# Editing a nanobody against a Paenibacillaceae carrier domain

The starting design is a 120-residue nanobody set against a carrier domain-containing protein from Paenibacillaceae, of which the target sequence may be a single domain.

Target: MARSEHVEGEVTLTIPQSALLEQLITKKLCEVFNRTVEVGSETDLRDEGLDSLKMIALIVSIEVEFDIQIDDDDLLIDNFSSIKKIAILLSGKYGEQ

Starting nanobody: EVQLVESGGGVVQPGGSLRLSCAASGFTISSHRAYWYRQAAGIERELIASITTSGRTDYVDSVKGRFTISRDNSENTMYLQMNSLRAEDTGLYYCAALGRPPGQRRQLYWGQGTLVTVSS

Co-folded model of the target and the binder:
């Protein structure tokens, strides 16, 4: 099931735009890394210790938060290598539900 | 109605092997991303292995080359083959899968855990 039929039922969680989305992503990164992650939106998260398993943990947290399922084809470390890239992926492909 | 039941834990000597099973009911395991976590005494539960719906696997560095996650779709069961076991592998092992119950939001389902003790 590639996308939720629960399209923008507005009491239901929607993927927020830009700055709010990046704040939520930062919060989830802190949870996954189990420490404060104070980085800019374009900082390469691989330099902060992001690896494929941490990426998977982050993805699970995102899917639960936004009630979405990220396609296996999108599970590439480069798509998740910065807060900005994650926000663009979520608000673009997954935000137009 | 969704259930995950781990089995196969036990006491094993260092260097030994153990195969954990995670039997799924109420859903088809191969249609979901699935995970193994472990929890050592006094430590937070940690993700150690994952398998995607397409079969791609990932592992934490400390188990790479020693542990293998797999599925048997005819048995609706996921496995964790653990080889070259070490004392630091001792802990409670949980399987988990991401699901969406009817009328509810997506959530991570957990088994009850199976204990693995590696004793010298």
């Amino acid at each position: 099931m590639a996308r939720s039929e629960h399209v923008e039922g507005e009491v239901t969680l929607t993927i927020p735009q830009s700055a709010l989305l990046e704040q939520l992503i930062t919060k989830k990164l802190c949870e996954v890394f189990n420490r404060t992650v104070e980085v800019g939106s374009e900082t390469d998260l691989r330099d902060e210790g992001l690896d494929s398993l941490k990426m998977i943990a982050l993805i699970v947290s995102i899917e639960v938060e936004f009630d979405i399922q990220i396609d296996d084809d999108d599970l590439l470390i480069d798509n998740f290598s910065s807060i900005k890239k994650i926000a663009i992926l979520l608000s673009g492909k997954y935000g137009e539900q | 109605e969704v259930q995950l039941v781990e089995s196969g834990g036990g006491v094993v000597q260092p260097g030994g092997s153990l195969r954990l099973s995670c039997a799924a009911s109420g859903f088809t395991i191969s249609s979901h991303r699935a995970y193994w976590y472990r929890q050592a005494a006094g430590i937070e539960r940690e993700l150690i292995a994952s398998i995607t719906t397409s079969g791609r696997t990932d592992y934490v560095d400390s188990v790479k080359g020693r542990f293998t996650i797999s599925r048997d779709n005819s048995e609706n069961t996921m496995y964790l083959q653990m080889n070259s076991l070490r004392a630091e592998d001792t802990g409670l092992y949980y399987c988990a899968a991401l699901g969406r119950p009817p009328g509810q939001r997506r959530q991570l389902y957990w088994g009850q855990g199976t204990l693995v003790t590696v004793s010298s």

Every structure and outcome here comes from computational prediction, with no measurement of binding. Residues are numbered sequentially along each chain, not by an antibody scheme.

The nanobody covers two kinds of surface. Its Tyr35, Leu47, Val60 and Leu108 rest on a hydrophobic helical patch formed by target Leu53, Ile56, Ala57 and Val60. Nearby the target is acidic: binder Arg33 in CDR1 forms salt bridges with target Glu63 and Asp72, CDR2 gathers around Asp72, and CDR3 arginines surround target Asp67.

## R33W/S54Q

What happens with tryptophan in CDR1 and glutamine in CDR2?

Result: The variant scores far below the start, which remains the working design. Binder Arg33 had paired with two target carboxylates, and Ser54 had hydrogen-bonded to target Asp72. The variant cannot be placed reliably, so its contacts are unknown, and this pair does not separate the two edits.

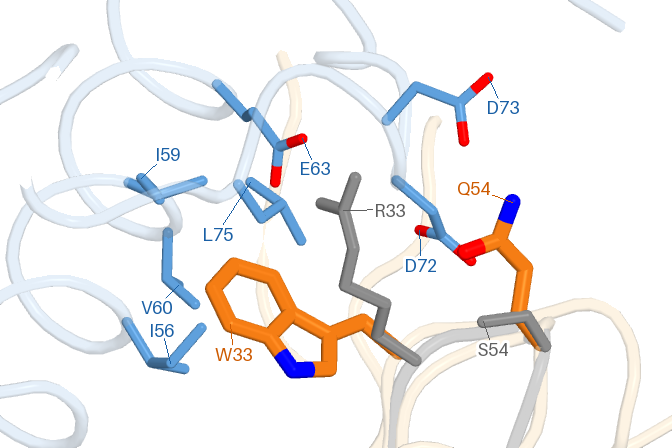
R33W/S54Q overlaid on the earlier pose near target Glu63, Asp72 and Leu75, with old side chains gray, new ones orange and target residues blue. These views use one predicted model apiece and draw its polar contacts as dashes; the discussion ignores those that don't recur across predictions.

## T52D/T53R

How do opposite charges fare in place of two CDR2 threonines?

Result: The modelled interface improves, and both edits enter the working design. Where binder Thr53 offered a hydrogen bond to target Asp72, Arg53 makes a salt bridge, also reaching target Gln69 and the Ile70 backbone. That may outweigh the like charge binder Asp52 brings near Asp72 and the hydrogen bonds lost from binder Ser54 and Arg56, though neither edit is tested alone.

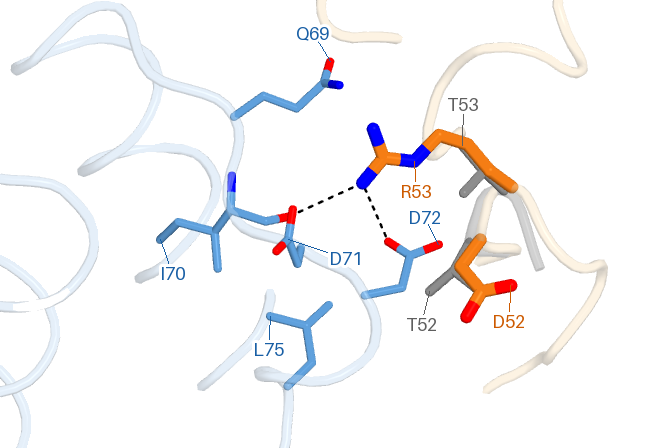
T52D/T53R beside target Gln69, Ile70 and Asp72.

## R106L/L108F

What does a more hydrophobic CDR3 do?

Result: This pair is predicted to be deleterious and is dropped. Binder Leu106 keeps a backbone hydrogen bond to target Asp67, but loses arginine's salt bridge there and its hydrogen bonds to target Ile68 and Gln69. Binder Phe108 lies against target Val60, as leucine did. Either lost polar contacts or added bulk could be responsible.

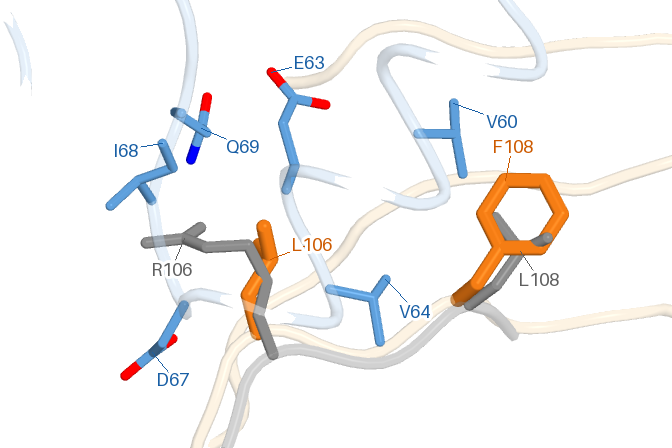
R106L/L108F with target Val60, Glu63, Asp67 and Gln69.

## R106L

And the leucine on its own?

Result: It is predicted to be neutral and is not kept. Binder Leu106 sheds the same polar contacts, perhaps compensating by leaning on target Glu63 and Gln69. The previous decline therefore seems to involve Phe108, alone or in combination.

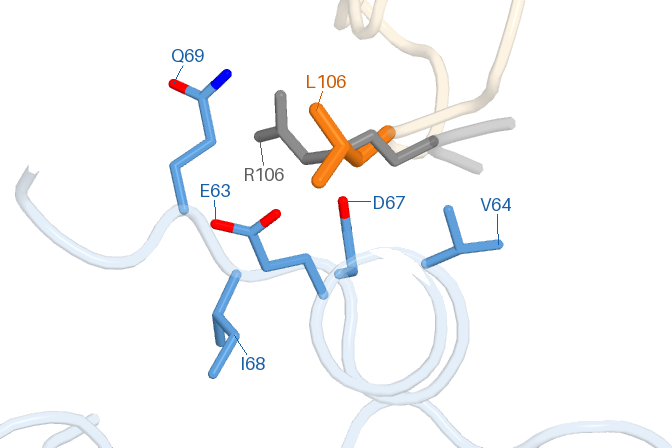
R106L among target Glu63, Asp67 and Gln69.

## R53S/R105Y

What if arginines in CDR2 and CDR3 become serine and tyrosine?

Result: The variant is predicted to bind more weakly, so both arginines stay. Binder Ser53 hydrogen-bonds to target Asp72 but cannot form a salt bridge. Binder Tyr105 still meets target Asp67 but loses hydrogen bonds to the backbone of target Val64 and Glu65. Removing positive charge from this acidic interface is a plausible cost, with each edit's share unknown.

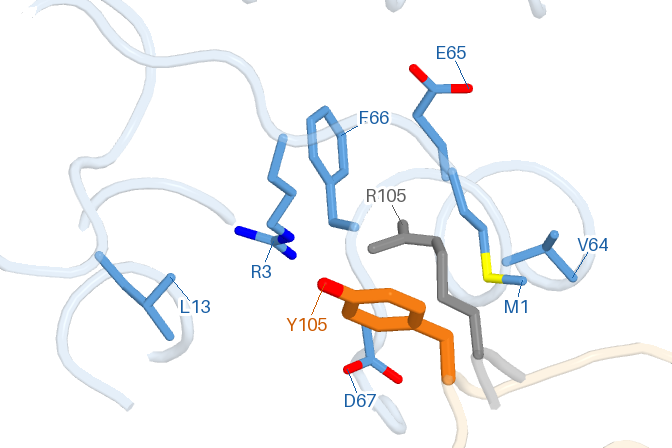
The R105Y edit near target Val64, Glu65 and Asp67.

## R56F

How does an aromatic ring do in place of another CDR2 arginine?

Result: It scores about level with the working design and is not adopted. Binder Arg56 hydrogen-bonds to the target Asp72 backbone, whereas Phe56 finds no lasting contact. That bond apparently contributes little.

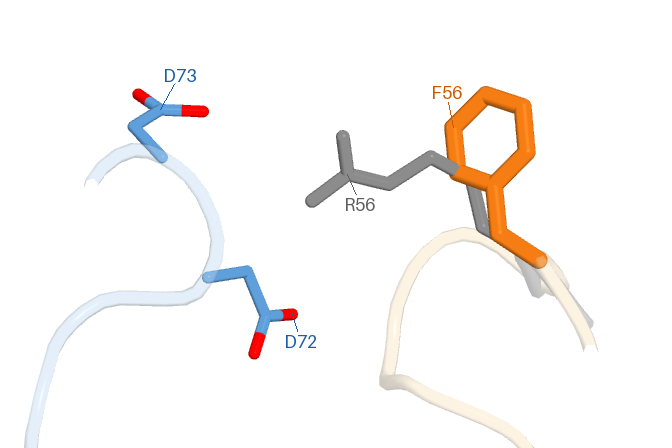
R56F near target Asp72 and Asp73.

## L98T

What comes of a smaller, polar residue at the base of CDR3?

Result: The edit is predicted to be beneficial and joins the working design. Binder Leu98 pressed against target Glu63, while Thr98 only grazes target Val60, Glu63 and Val64. Binder Arg100 now settles against target Asp67, and binder Arg106 against Glu63, giving up its Asp67 salt bridge. Removing a greasy group from beside a carboxylate may let the loop sit more comfortably.

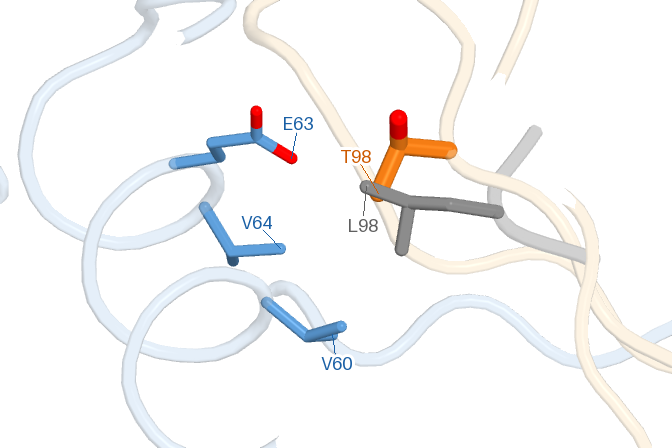
L98T facing target Val60, Glu63 and Val64.

## R33W

What does the CDR1 tryptophan do as a single edit?

Result: The modelled interface deteriorates sharply, and the edit is discarded. Again no dependable placement emerges. Binder Arg33 bridges target Glu63 and Asp72, hydrogen-bonds to the target Ile70 backbone and touches Leu75. A bulky, neutral ring probably cannot replace that network.

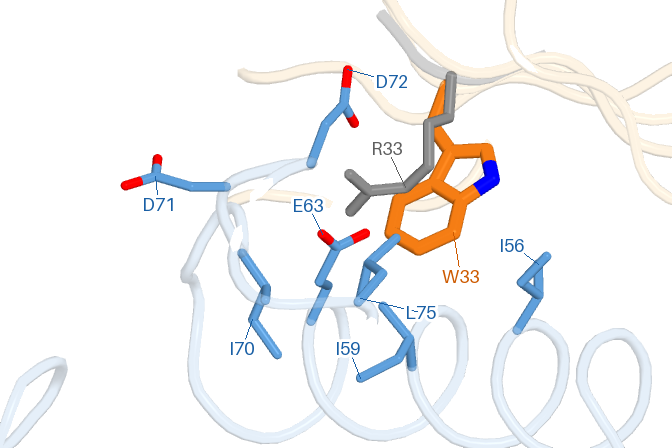
R33W overlaid on the earlier pose, near target Glu63, Ile70 and Asp72.

## D58N/T98K

What follows from removing an acid in CDR2 and adding a base in CDR3?

Result: The variant is far inferior by the score and is set aside. Binder Asn58 loses aspartate's hydrogen bond to target Ser52 and most of its contact with Ile56. Binder Lys98 gains a salt bridge to target Glu63, but the CDR3 packing that arrived with Thr98 disappears. A long side chain may crowd this spot despite a suitable charge, though the edits are not separated.

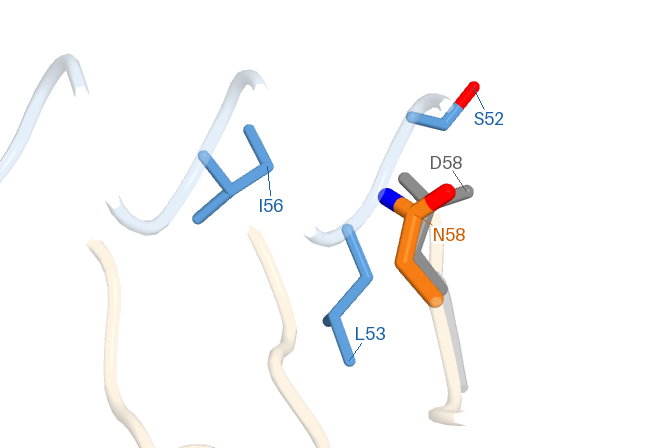
The D58N edit beside target Ser52, Leu53 and Ile56.

## Q107R

Does another CDR3 arginine change anything?

Result: The predicted effect is neutral, and glutamine stays. Both side chains merely brush target Val64, suggesting that extra positive charge does little without a partner in reach.

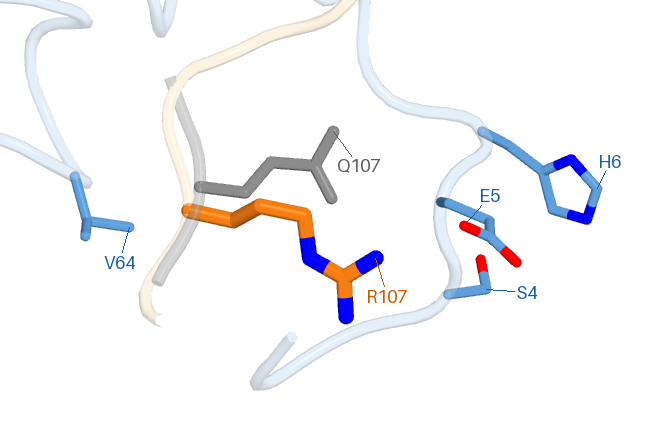
Q107R with target Glu5, His6 and Val64.

## R106Q

How does a neutral amide compare with arginine in CDR3?

Result: The variant scores above the working design and replaces it. Binder Gln106 keeps the hydrogen bonds to target Asp67 and Gln69, and trades one to the target Ile68 backbone for one to Glu63. An amide both donates and accepts hydrogen bonds, which may suit the space between Glu63 and Gln69. The gain comes despite binder Asp61 now lying near target Asp51.

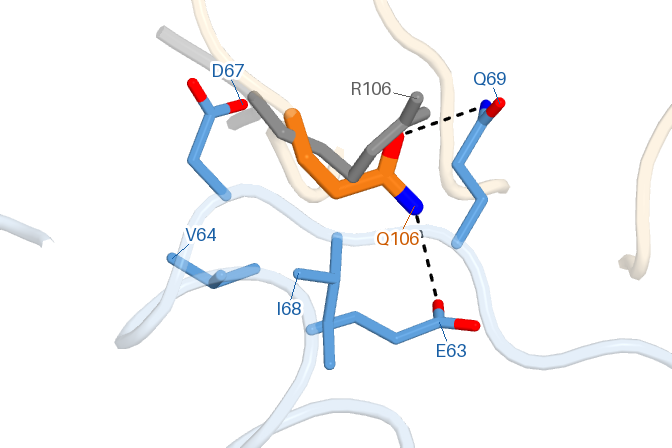
R106Q among target Glu63, Asp67 and Gln69.

## Q106Y

What about tyrosine at the same position?

Result: Predicted binding is weaker, so glutamine remains. Binder Tyr106 lies across target Glu63, Asp67, Ile68 and Gln69, but lacks the hydrogen bonds to Glu63 and Gln69. Broad contact seems a poor substitute for them.

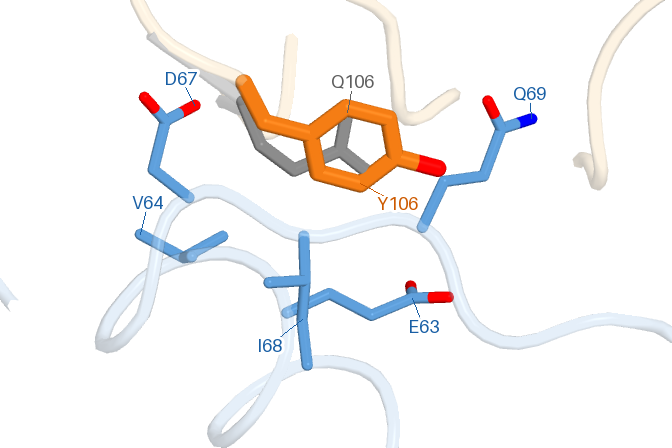
Q106Y against target Glu63, Asp67, Ile68 and Gln69.

## Y59L/Q106K

How does lysine fare there, together with a leucine in CDR2?

Result: The pair scores below the working design and is dropped. Binder Lys106 hydrogen-bonds to target Gln69 and the Ile68 backbone, much as arginine did, and misses the bond to Glu63, a possible cause. Binder position 59 hardly reaches target Leu53 with either side chain.

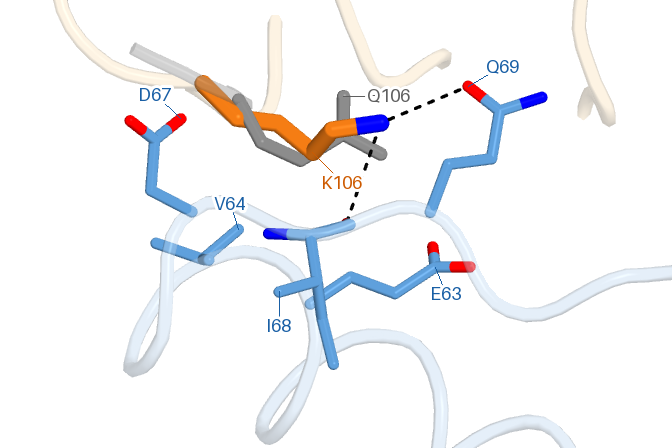
The Q106K edit near target Glu63, Ile68 and Gln69.

## D58L

What if a CDR2 aspartate turns hydrophobic?

Result: The modelled interface is about as good as before, and the edit is not retained. Binder Leu58 keeps contact with target Ile56 and adds Ser52, while binder Ser50 loses its hold on Ile56. The acid looks dispensable, which casts suspicion on the lysine in D58N/T98K without proving its role.

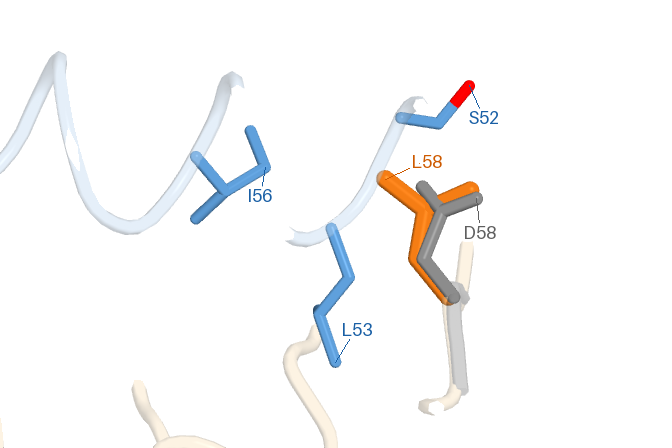
D58L beside target Ser52, Leu53 and Ile56.

## Y59L

What does this CDR2 leucine do without the lysine?

Result: It scores much the same as the working design, which is unchanged. Binder Leu59, like tyrosine, only skims target Leu53, and binder Val60 loses contact with that residue at little apparent cost. This points to Q106K as the likelier liability in the earlier pair.

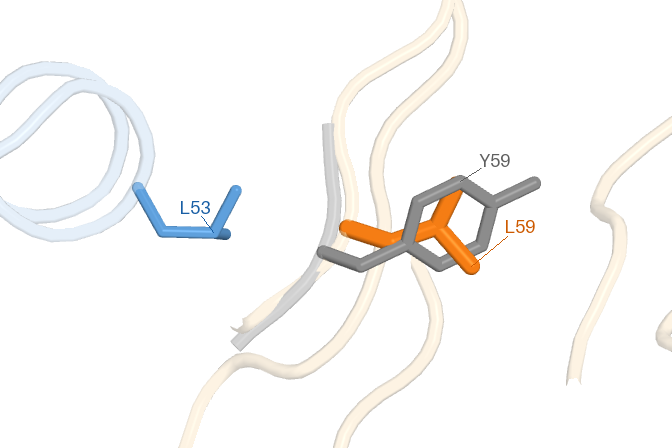
Y59L near target Leu53.

## S50I/D52N

What happens when CDR2 gains a branched hydrophobe and loses a negative charge?

Result: The modelled interface deteriorates, and neither edit is kept. Binder Ile50 touches target Ile56 as serine did, and binder Asn52 removes the like charge beside target Asp72. Nearby packing shifts, with binder Asp58 moving from target Ile56 to Leu53, but the contacts do not clearly explain the decline.

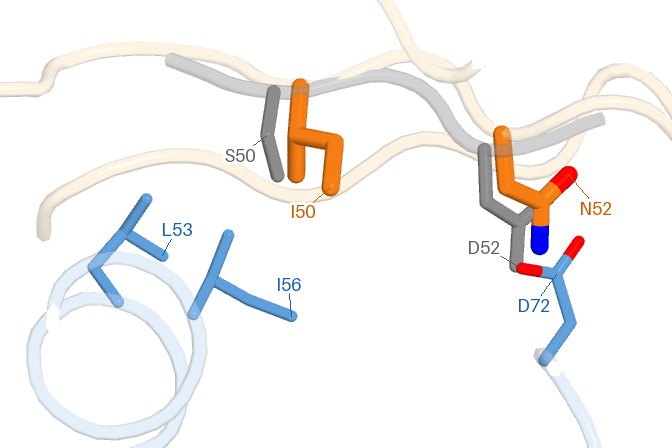
S50I/D52N with target Leu53, Ile56 and Asp72.

## The final design: T52D/T53R/L98T/R106Q

The best design overall scores far above the start, and its interface is predicted with confidence.

Final nanobody: EVQLVESGGGVVQPGGSLRLSCAASGFTISSHRAYWYRQAAGIERELIASIDRSGRTDYVDSVKGRFTISRDNSENTMYLQMNSLRAEDTGLYYCAATGRPPGQRQQLYWGQGTLVTVSS

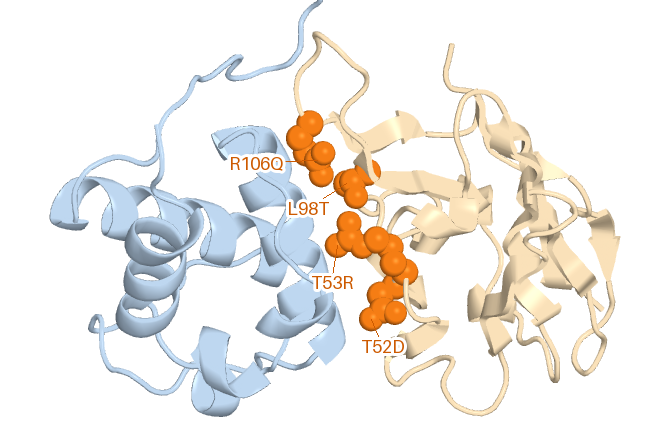
The final complex, with the target pale blue, the binder pale orange and the side chains changed by T52D/T53R/L98T/R106Q as orange spheres.

## What this target wants

The predictions favor arginines that directly meet the target's acids. Binder Arg33, spanning target Glu63 and Asp72, has the clearest support. Binder Arg53 pairs with Asp72, and Arg100 and Arg105 with target Asp67, though none of these is tested alone. Hydrophobic binder residues Tyr35, Leu47, Val60 and Leu108 cover the neighboring helix.

In CDR3, the predictions favor a small threonine at binder position 98 and, at 106, a glutamine that hydrogen-bonds to target Glu63 and Gln69. Binder positions 56, 58, 59 and 107 tolerate the single edits tried. The predictions argue against tryptophan at 33 and tyrosine at 106 and, less certainly because they come from paired edits, against lysine at 98 or 106 and phenylalanine at 108.